Engineer: The target is 5-formyltetrahydrofolate cyclo-ligase from Leptotrichia hongkongensis: MVSYIENVQNIMIFMDMKTEVKITKLLELYPKKNFFISKITNSKNREMKINKYNKNELILHKFGYYESSSNDFYDEEILDVVIVPALAFDSKKNRIGFGGGYYDTFLEKVRKKNNKVLFIGVCYDFQIIDSVPTEKHDITLDFVVSESKIII

The starting design is a 94-residue minibinder: MKKEITKEERLEEIRELMEEYEANGGTVESFIKLVEKFKKKVEEEAYSKEDVFAALIYFIIEFVKLKKSGELTDEEAEELKELFEELLELSKKL

Here is the predicted structure of the unmutated complex.
Amino acid sequence: MVSYIENVQNIMIFMDMKTEVKITKLLELYPKKNFFISKITNSKNREMKINKYNKNELILHKFGYYESSSNDFYDEEILDVVIVPALAFDSKKNRIGFGGGYYDTFLEKVRKKNNKVLFIGVCYDFQIIDSVPTEKHDITLDFVVSESKIII
Amino acid sequence: MKKEITKEERLEEIRELMEEYEANGGTVESFIKLVEKFKKKVEEEAYSKEDVFAALIYFIIEFVKLKKSGELTDEEAEELKELFEELLELSKKL
């Protein structure tokens, strides 16, 4: 059997000014993996697609995150891991999003296409709070990690 | 007292450990050894918090995949969680 490392090839990242250093380190450690970033393609229906990450194609979106200048999109089904951004997380691996609904819509789409995908939160300690208000259909993450906490 | 190493040396050491794990078939035993060897390197060499954190993300991803595939016993899962917590505790001192 081929090693389990080969099963994690396609990783979606989120990058803004706060996370740039942590994400850059992750990219340096995994030079053989494929990294993808989101691009908002329709703000009316909150649609996002994914591009392959290329540091020379990054532009800062007006919402404060980096996206690709490319329109070469990939099917989300290929993703093995999604690093999910949020304002806050809790010990039950719930999150408070940025209020736009883009990631909620996107994660539902990915899970329907690929039920093996991992959703993970990477954050600062201060972003972990006691309790996130949840609704019945909210997607929980597979793990959350910060400078000093591991929530699996 | 830790050995000084360059950024390139740290990255290469981490990647070599990952390659060794892959070469040993990616078994649970080899994964535990990977994490143990990395912890020892963090104790002996001048790694940064960011180095430890990025490596830890990789380890936890592998742990979750192994757990979901049914390949981890309860004892193995607990051992790995303890190693992850020890790594995180070491990183807090960096």
């Amino acid at each position: 059997m081929v090693s389990y490392i080969e099963n994690v090839q396609n990783i979606m990242i989120f990058m803004d000014m706060k996370t740039e250093v942590k994400i850059t380190k992750l990219l340096e450690l995994y030079p053989k993996k494929n990294f993808f970033i989101s691009k908002i393609t329709n703000s009316k229906n909150r649609e996002m697609k994914i591009n392959k990450y290329n540091k020379n194609e990054l532009i800062l979106h007006k919402f404060g995150y980096y996206e690709s200048s490319s329109n070469d999109f990939y099917d989300e089904e290929i993703l093995d891991v999604v690093i999910v951004p949020a304002l806050a997380f809790d010990s039950k691996k719930n999150r408070i999003g940025f209020g736009g609904g883009y990631y909620d819509t996107f994660l539902e789409k990915v899970r329907k296409k690929n039920n093996k995908v991992l959703f993970i939160g990477v954050c600062y300690d201060f972003q972990i709070i006691d309790s996130v208000p949840t609704e019945k259909h909210d997607i929980t993450l597979d793990f959350v990690v910060s400078e000093s906490k591991i929530i699996i | 007292m830790k050995k000084e190493i360059t950024k390139e040396e740290r990255l290469e050491e981490i990647r070599e450990l990952m390659e060794e794990y892959e070469a040993n078939g990616g078994t649970v035993e080899s994964f535990i050894k990977l994490v143990e060897k990395f912890k020892k390197k963090v104790e002996e060499e001048a790694y940064s918090k960011e180095d430890v954190f990025a490596a830890l993300i990789y380890f936890i991803i592998e742990f979750v995949k192994l757990k979901k595939s049914g390949e981890l016993t309860d004892e193995e899962a607990e051992e790995l969680k303890e190693l992850f917590e020890e790594l995180l505790e070491l990183s807090k001192k960096l």

How does it sit?

Analyst: All structures and outcomes here are computed rather than measured. Binder helix 3 lays Phe53, Ile57, Ile60, Ile61 and Val64 across a hydrophobic surface including target Val122 and Phe143. Helix 1 covers target Glu28 to Pro31, and helix 4 reaches target Glu147 to Ile150. Each candidate alters the parent, the best binder so far.

Engineer: Gain, loss or no change from Glu19→Ser + Ile61→Phe + Lys68→Ser?

Analyst: A large predicted loss, with no reliable placement. Ile61 sits against target Val81 and Phe143, and Lys68 pairs with target Asp142. Crowding or losing that salt bridge could be responsible.

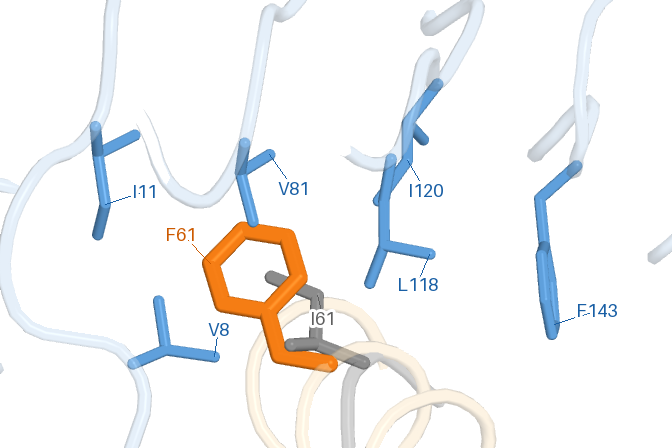
Ile61→Phe near target Val81 and Phe143, with the old side chain gray, the new orange and target residues blue. These views use one predicted model apiece and draw its polar contacts as dashes; the text follows the consensus of the predictions, so the two can differ.

Engineer: True or false: Phe84→His would outperform the parent.

Analyst: False, it is predicted to fall far behind. Histidine engages target Ile150 more closely, but binder Ile60 loses target Ile152. A polar ring may suit these isoleucines poorly.

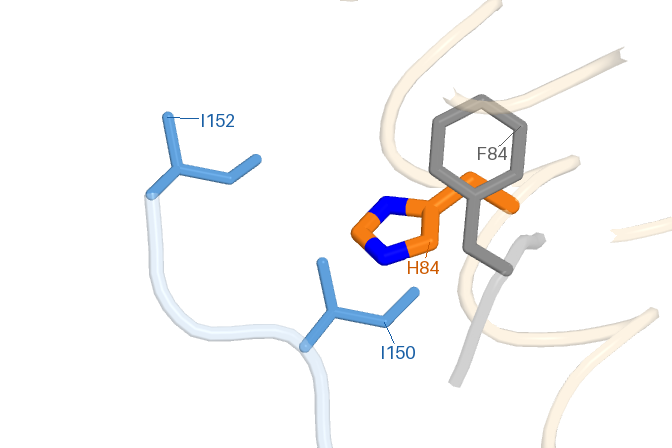
Phe84→His beside target Ile150 and Ile152.

Engineer: Is the Ala54→Asp version a better binder?

Analyst: No, far poorer in prediction, with no dependable pose. Alanine nestles against target Lys25 and Leu29, probably leaving too little room or water for a carboxylate.

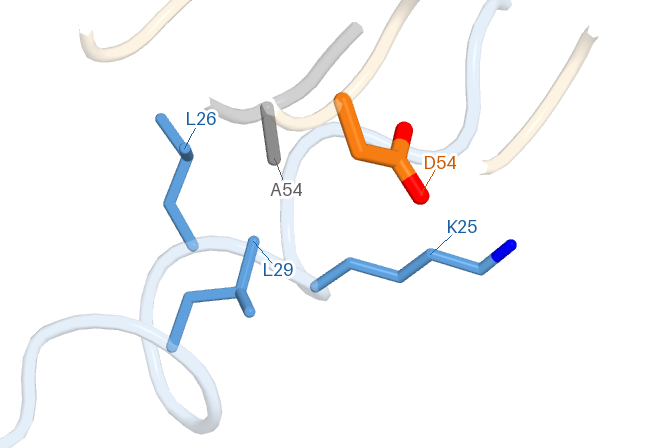
Ala54→Asp near target Lys25, Leu26 and Leu29.

Engineer: After Glu50→Gln + Asp51→Tyr + Ile60→Thr, does binding go down?

Analyst: Yes, predicted binding drops sharply. Tyr51 trades a salt bridge with target Lys25 for a hydrogen bond to target Glu28, Gln50 loosens from that lysine, and Thr60 loses target Ile150. Their effects are entangled.

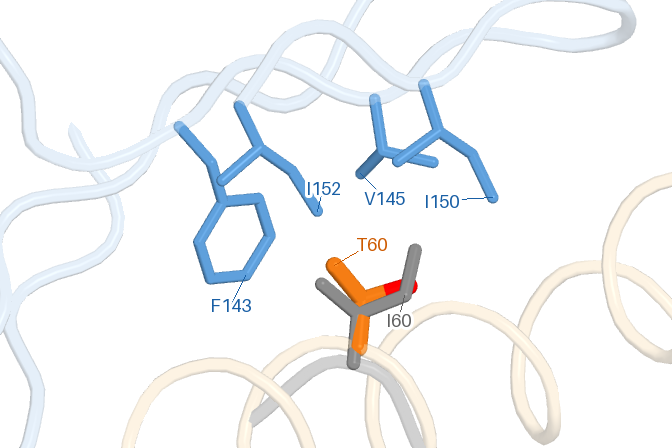
Ile60→Thr near target Phe143, Ile150 and Ile152.

Engineer: Gain, loss or no change from Glu50→Gln alone?

Analyst: A large predicted loss. Both side chains rest against target Lys25, so the missing negative charge probably matters beside target Lys22 and Lys25.

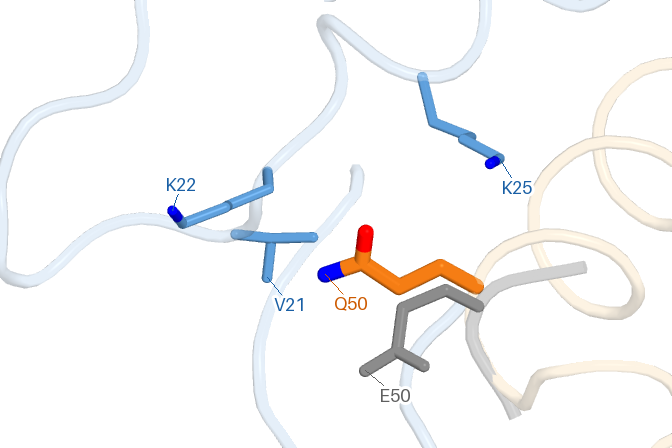
Glu50→Gln near target Val21, Lys22 and Lys25.

Engineer: True or false: Phe53→Leu + Ile57→Ala + Tyr58→Lys would beat the parent.

Analyst: False, it is predicted to do far worse, and its placement is uncertain. The original residues cover target Val122, Leu26 and Tyr30. Shrinking two and charging the third plausibly undermines that hydrophobic patch.

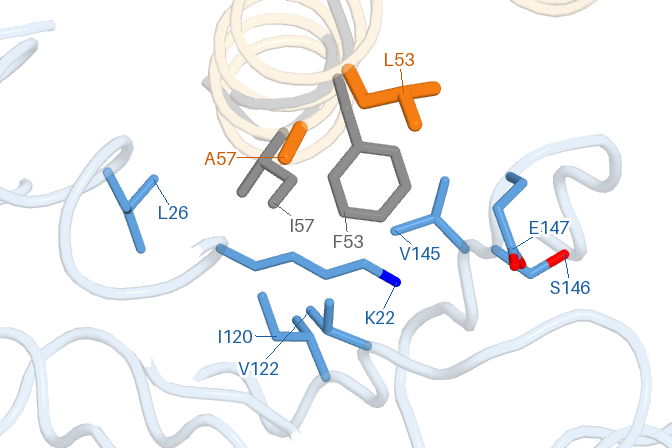
Phe53→Leu and Ile57→Ala, laid onto the parent's pose, near target Leu26, Val122 and Val145.

Engineer: Does Ile14→Leu + Leu56→Phe + Lys65→Met make a better binder?

Analyst: No, a much poorer one, as modelled. Leu14 keeps target Leu29 and Phe56 reaches target Val145, but Met65 only grazes target Val8. The binder shifts and loses Asp51's salt bridge to target Lys25, which may outweigh the new packing.

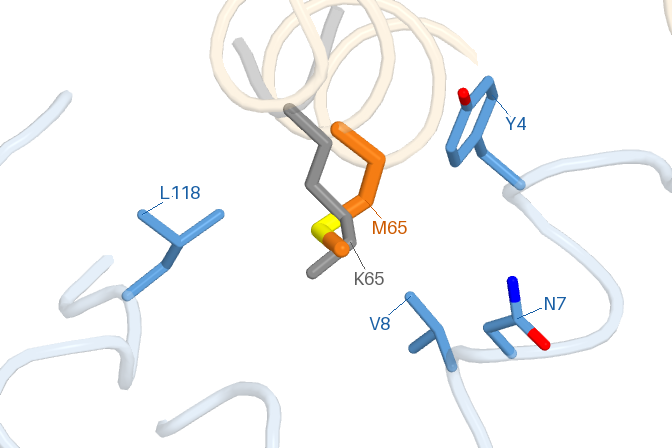
Lys65→Met near target Val8 and Leu118.

Engineer: Does binding fall after Phe53→Tyr + Leu66→Asn + Leu88→Ser?

Analyst: Yes, steeply, by prediction. Tyr53 hydrogen-bonds to target Glu147 and the Cys123 backbone in a shifted pose, while Ser88 gives up leucine's hold on target Glu147 to Ile150. Position 66 makes no lasting contact. The new bonds may not repay the lost packing.

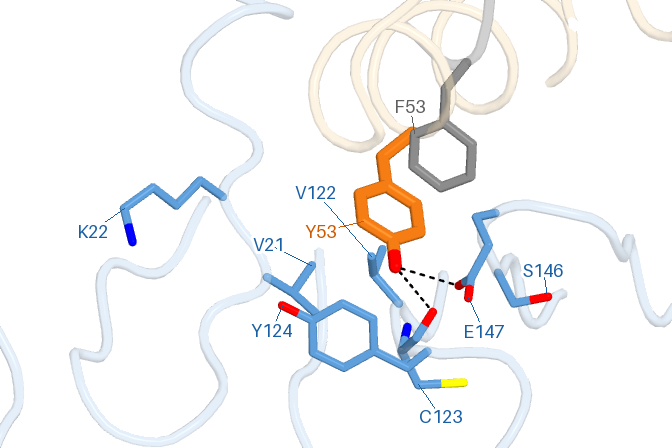
Phe53→Tyr near target Val122, Cys123 and Glu147.

Engineer: Gain, loss or no change from Glu71→Tyr?

Analyst: A predicted gain, making this the parent. This loop position, previously free, now brushes target Val2, and binder Glu22 gains target Asn7 and a salt bridge to target Lys33. The benefit may be indirect.

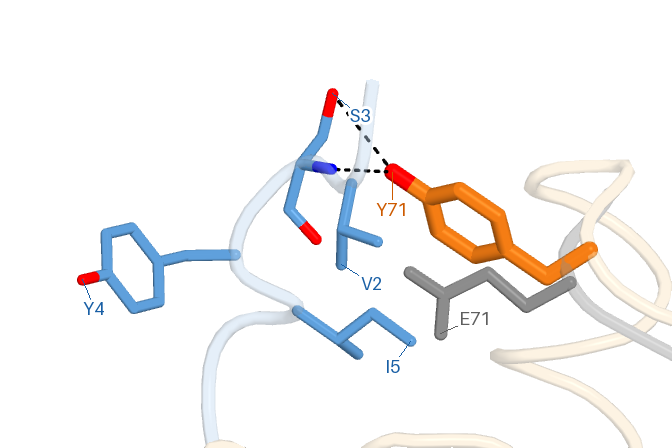
Glu71→Tyr near target Val2 and Tyr4.

Engineer: True or false: Tyr58→Ile would outperform this parent.

Analyst: False, it is expected to underperform. Isoleucine keeps target Tyr30 and adds target Leu26 and Leu29, but binder Arg15 and Met18 lose target Pro31 and Tyr30. Local packing may come at helix 1's expense.

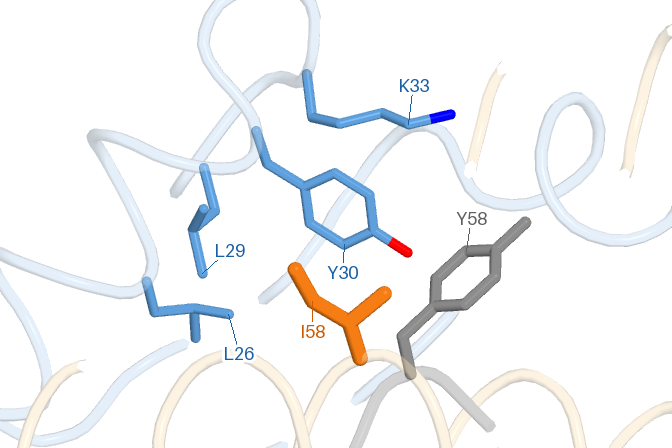
Tyr58→Ile near target Leu26, Leu29 and Tyr30.

Engineer: Is Glu22→Gln + Phe53→Met + Ile60→Val a better binder?

Analyst: No, it is predicted to be far poorer. Gln22 loses the bridge to target Lys33, Met53 loses the ring's packing against target Lys22 and Val122, and Val60 misses target Ile152. Any could contribute.

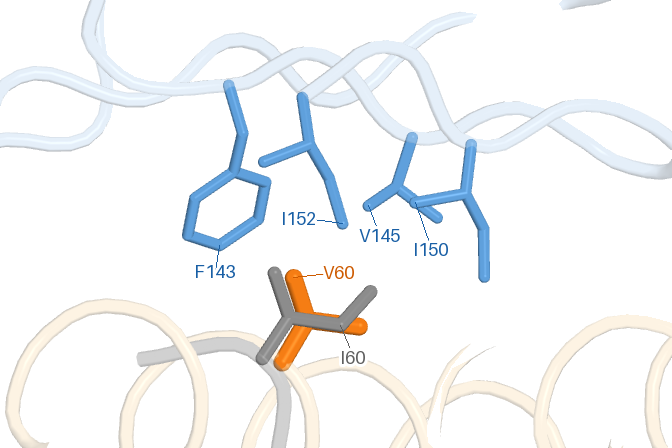
Ile60→Val near target Phe143, Ile150 and Ile152.

Engineer: After Ala23→Ser, does binding go down?

Analyst: No, predicted binding stays level, and the parent stands. Neither residue makes lasting contact with the target.

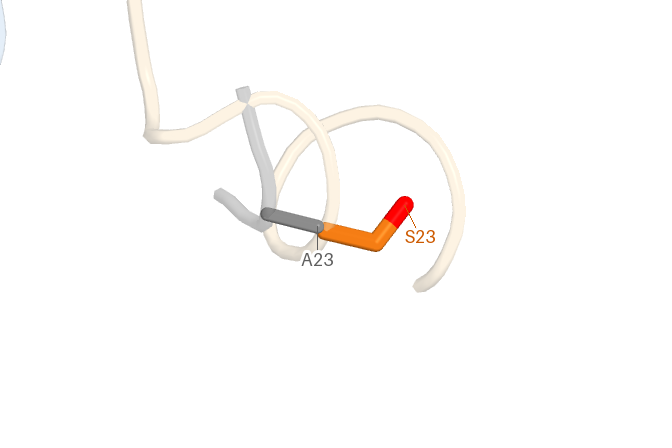
Ala23→Ser, with no target residue close enough to draw.

Engineer: Gain, loss or no change from Ala54→Gly + Ile60→Gly + Tyr71→Lys?

Analyst: A predicted gain, and all three carry forward. Gly54 keeps the backbone hydrogen bond to target Tyr30, Gly60 only skims target Phe143 and Ile152, and Lys71 has no steady partner. Binder Val64 and Lys81 now reach target Ile152. Smaller residues may let the helices settle differently, though no single change can take credit.

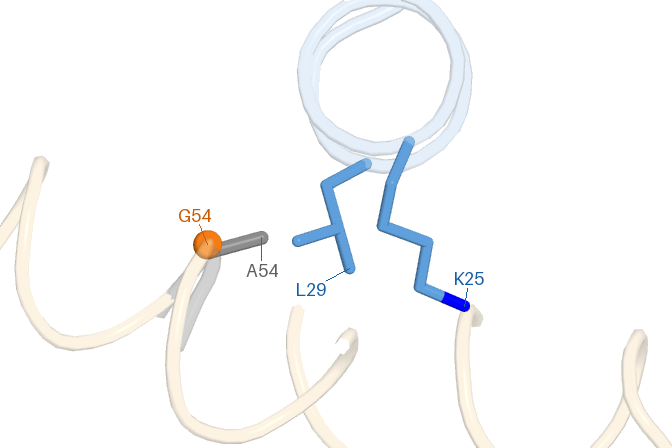
Ala54→Gly beside target Lys25 and Leu29.

Engineer: True or false: Glu50→Asp would beat the new parent.

Analyst: False, they tie in prediction, so Glu50 stays. Aspartate keeps both the contact with target Lys25 and the charge that glutamine lacks.

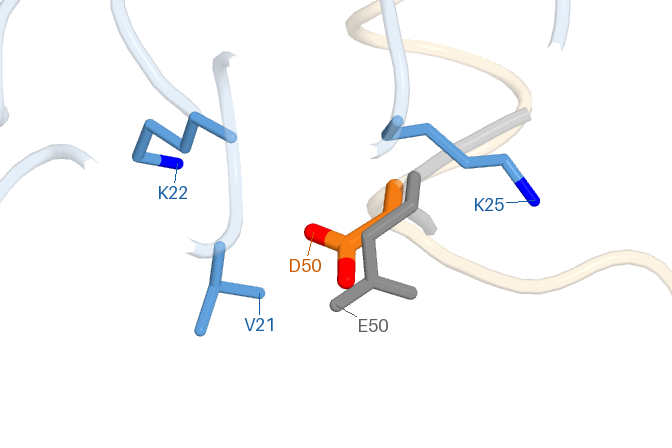
Glu50→Asp near target Val21, Lys22 and Lys25.

Engineer: Does Glu50→Asp + Glu62→Pro + Lys92→Gln make a better binder?

Analyst: No, a poorer one, as computed. Asp50 pairs with target Lys22 and Gln92 bonds to target Glu147's backbone, but position 62 leaves target Ile5 and Gly54 loses its bond to target Tyr30. Proline distorting helix 3 is a plausible cause.

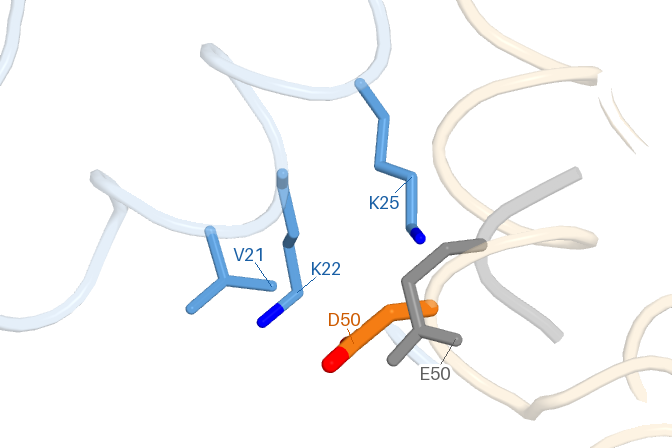
Glu50→Asp beside target Lys22 and Lys25.

Engineer: Does binding fall after Ser91→Lys?

Analyst: No, it is predicted to hold level. Unlike serine, lysine reaches target Glu147's backbone, but that hydrogen bond may merely replace one to water. Ser91 stays.

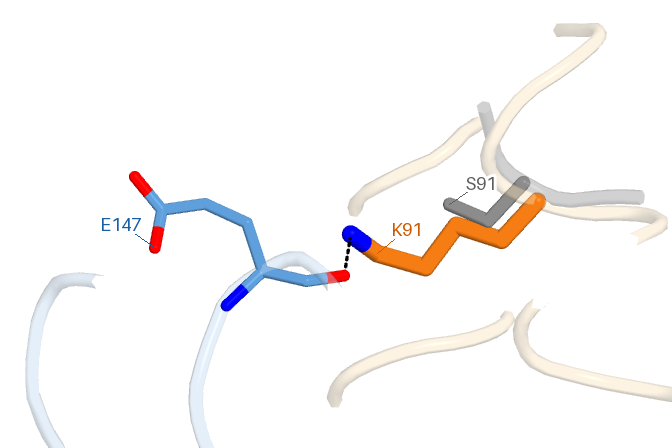
Ser91→Lys near target Glu147.

Engineer: Gain, loss or no change from Lys7→Glu + Glu50→Asp + Lys92→Gln?

Analyst: No predicted change, so none is kept. Position 7 switches its salt bridge from target Glu28 to target Lys25, while sitting near the like charge of that glutamate, so the effects may cancel. Asp50 still meets target Lys25, and Gln92 again bonds to target Glu147.

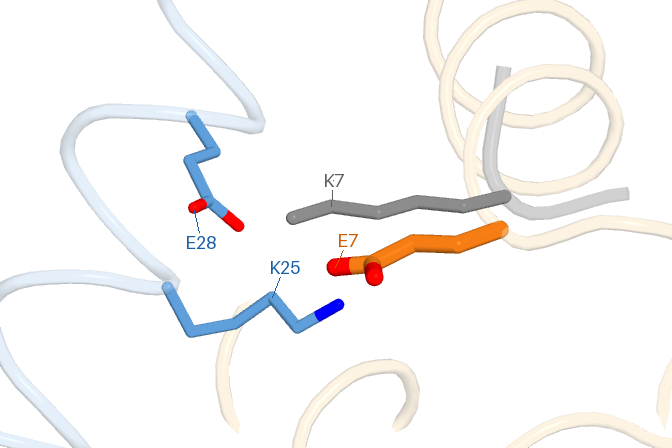
Lys7→Glu near target Lys25 and Glu28.

Engineer: True or false: Glu50→Asp + Tyr58→Ile + Lys92→Gln would outperform the parent.

Analyst: False, the prediction is a tie. Ile58 adds target Ile5, Leu26 and Leu29, and Gln92 makes its backbone bond, but Asp50 loosens and Gly54 loses its bond to target Tyr30. The contacts don't settle why isoleucine is tolerated here.

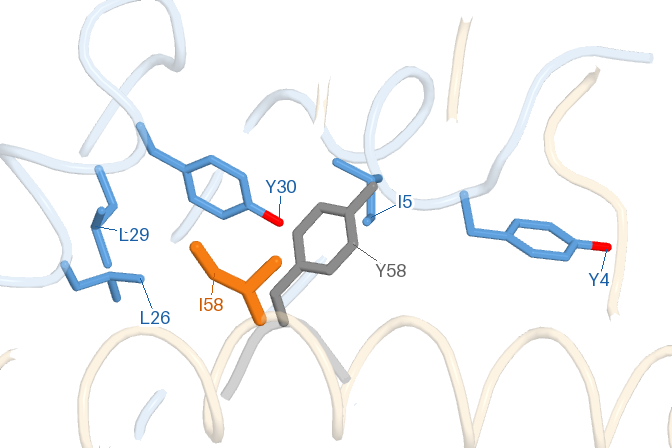
Tyr58→Ile near target Ile5, Leu26, Leu29 and Tyr30.

Engineer: Which design is best overall?

Analyst: The one carrying Ala54→Gly + Ile60→Gly + Glu71→Lys relative to the start. It is predicted to bind far better than the starting design, with a confidently modelled interface: MKKEITKEERLEEIRELMEEYEANGGTVESFIKLVEKFKKKVEEEAYSKEDVFGALIYFGIEFVKLKKSGKLTDEEAEELKELFEELLELSKKL

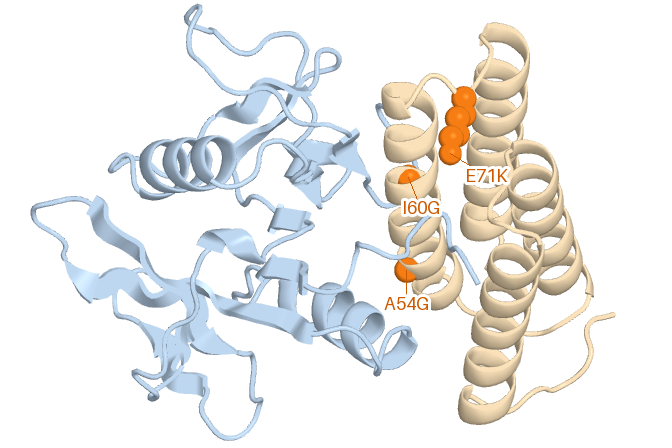
The final complex, with the target pale blue, the binder pale orange and side chains that differ from the start as orange spheres.

Engineer: What does this target want from a binder?

Analyst: The predictions favor a hydrophobic helix 3 face, with Phe53, Ile57, Ile61 and Val64 over the target's strands and Tyr58 against target Tyr30, backed by binder Phe84 and Leu88 near target Ile150. Much of that evidence comes from combined changes. They also favor a negative charge at binder position 50, with Asp51 alongside facing target Lys25, and a tiny residue at 54. Glycine at 60 succeeds in company with Gly54 and Lys71, but is untested alone.

They disfavor aspartate at 54, glutamine at 50, histidine at 84 and probably proline within helix 3. Extra hydrogen bonds from positions 91 or 92 to the target's backbone bring no evident gain in predicted binding.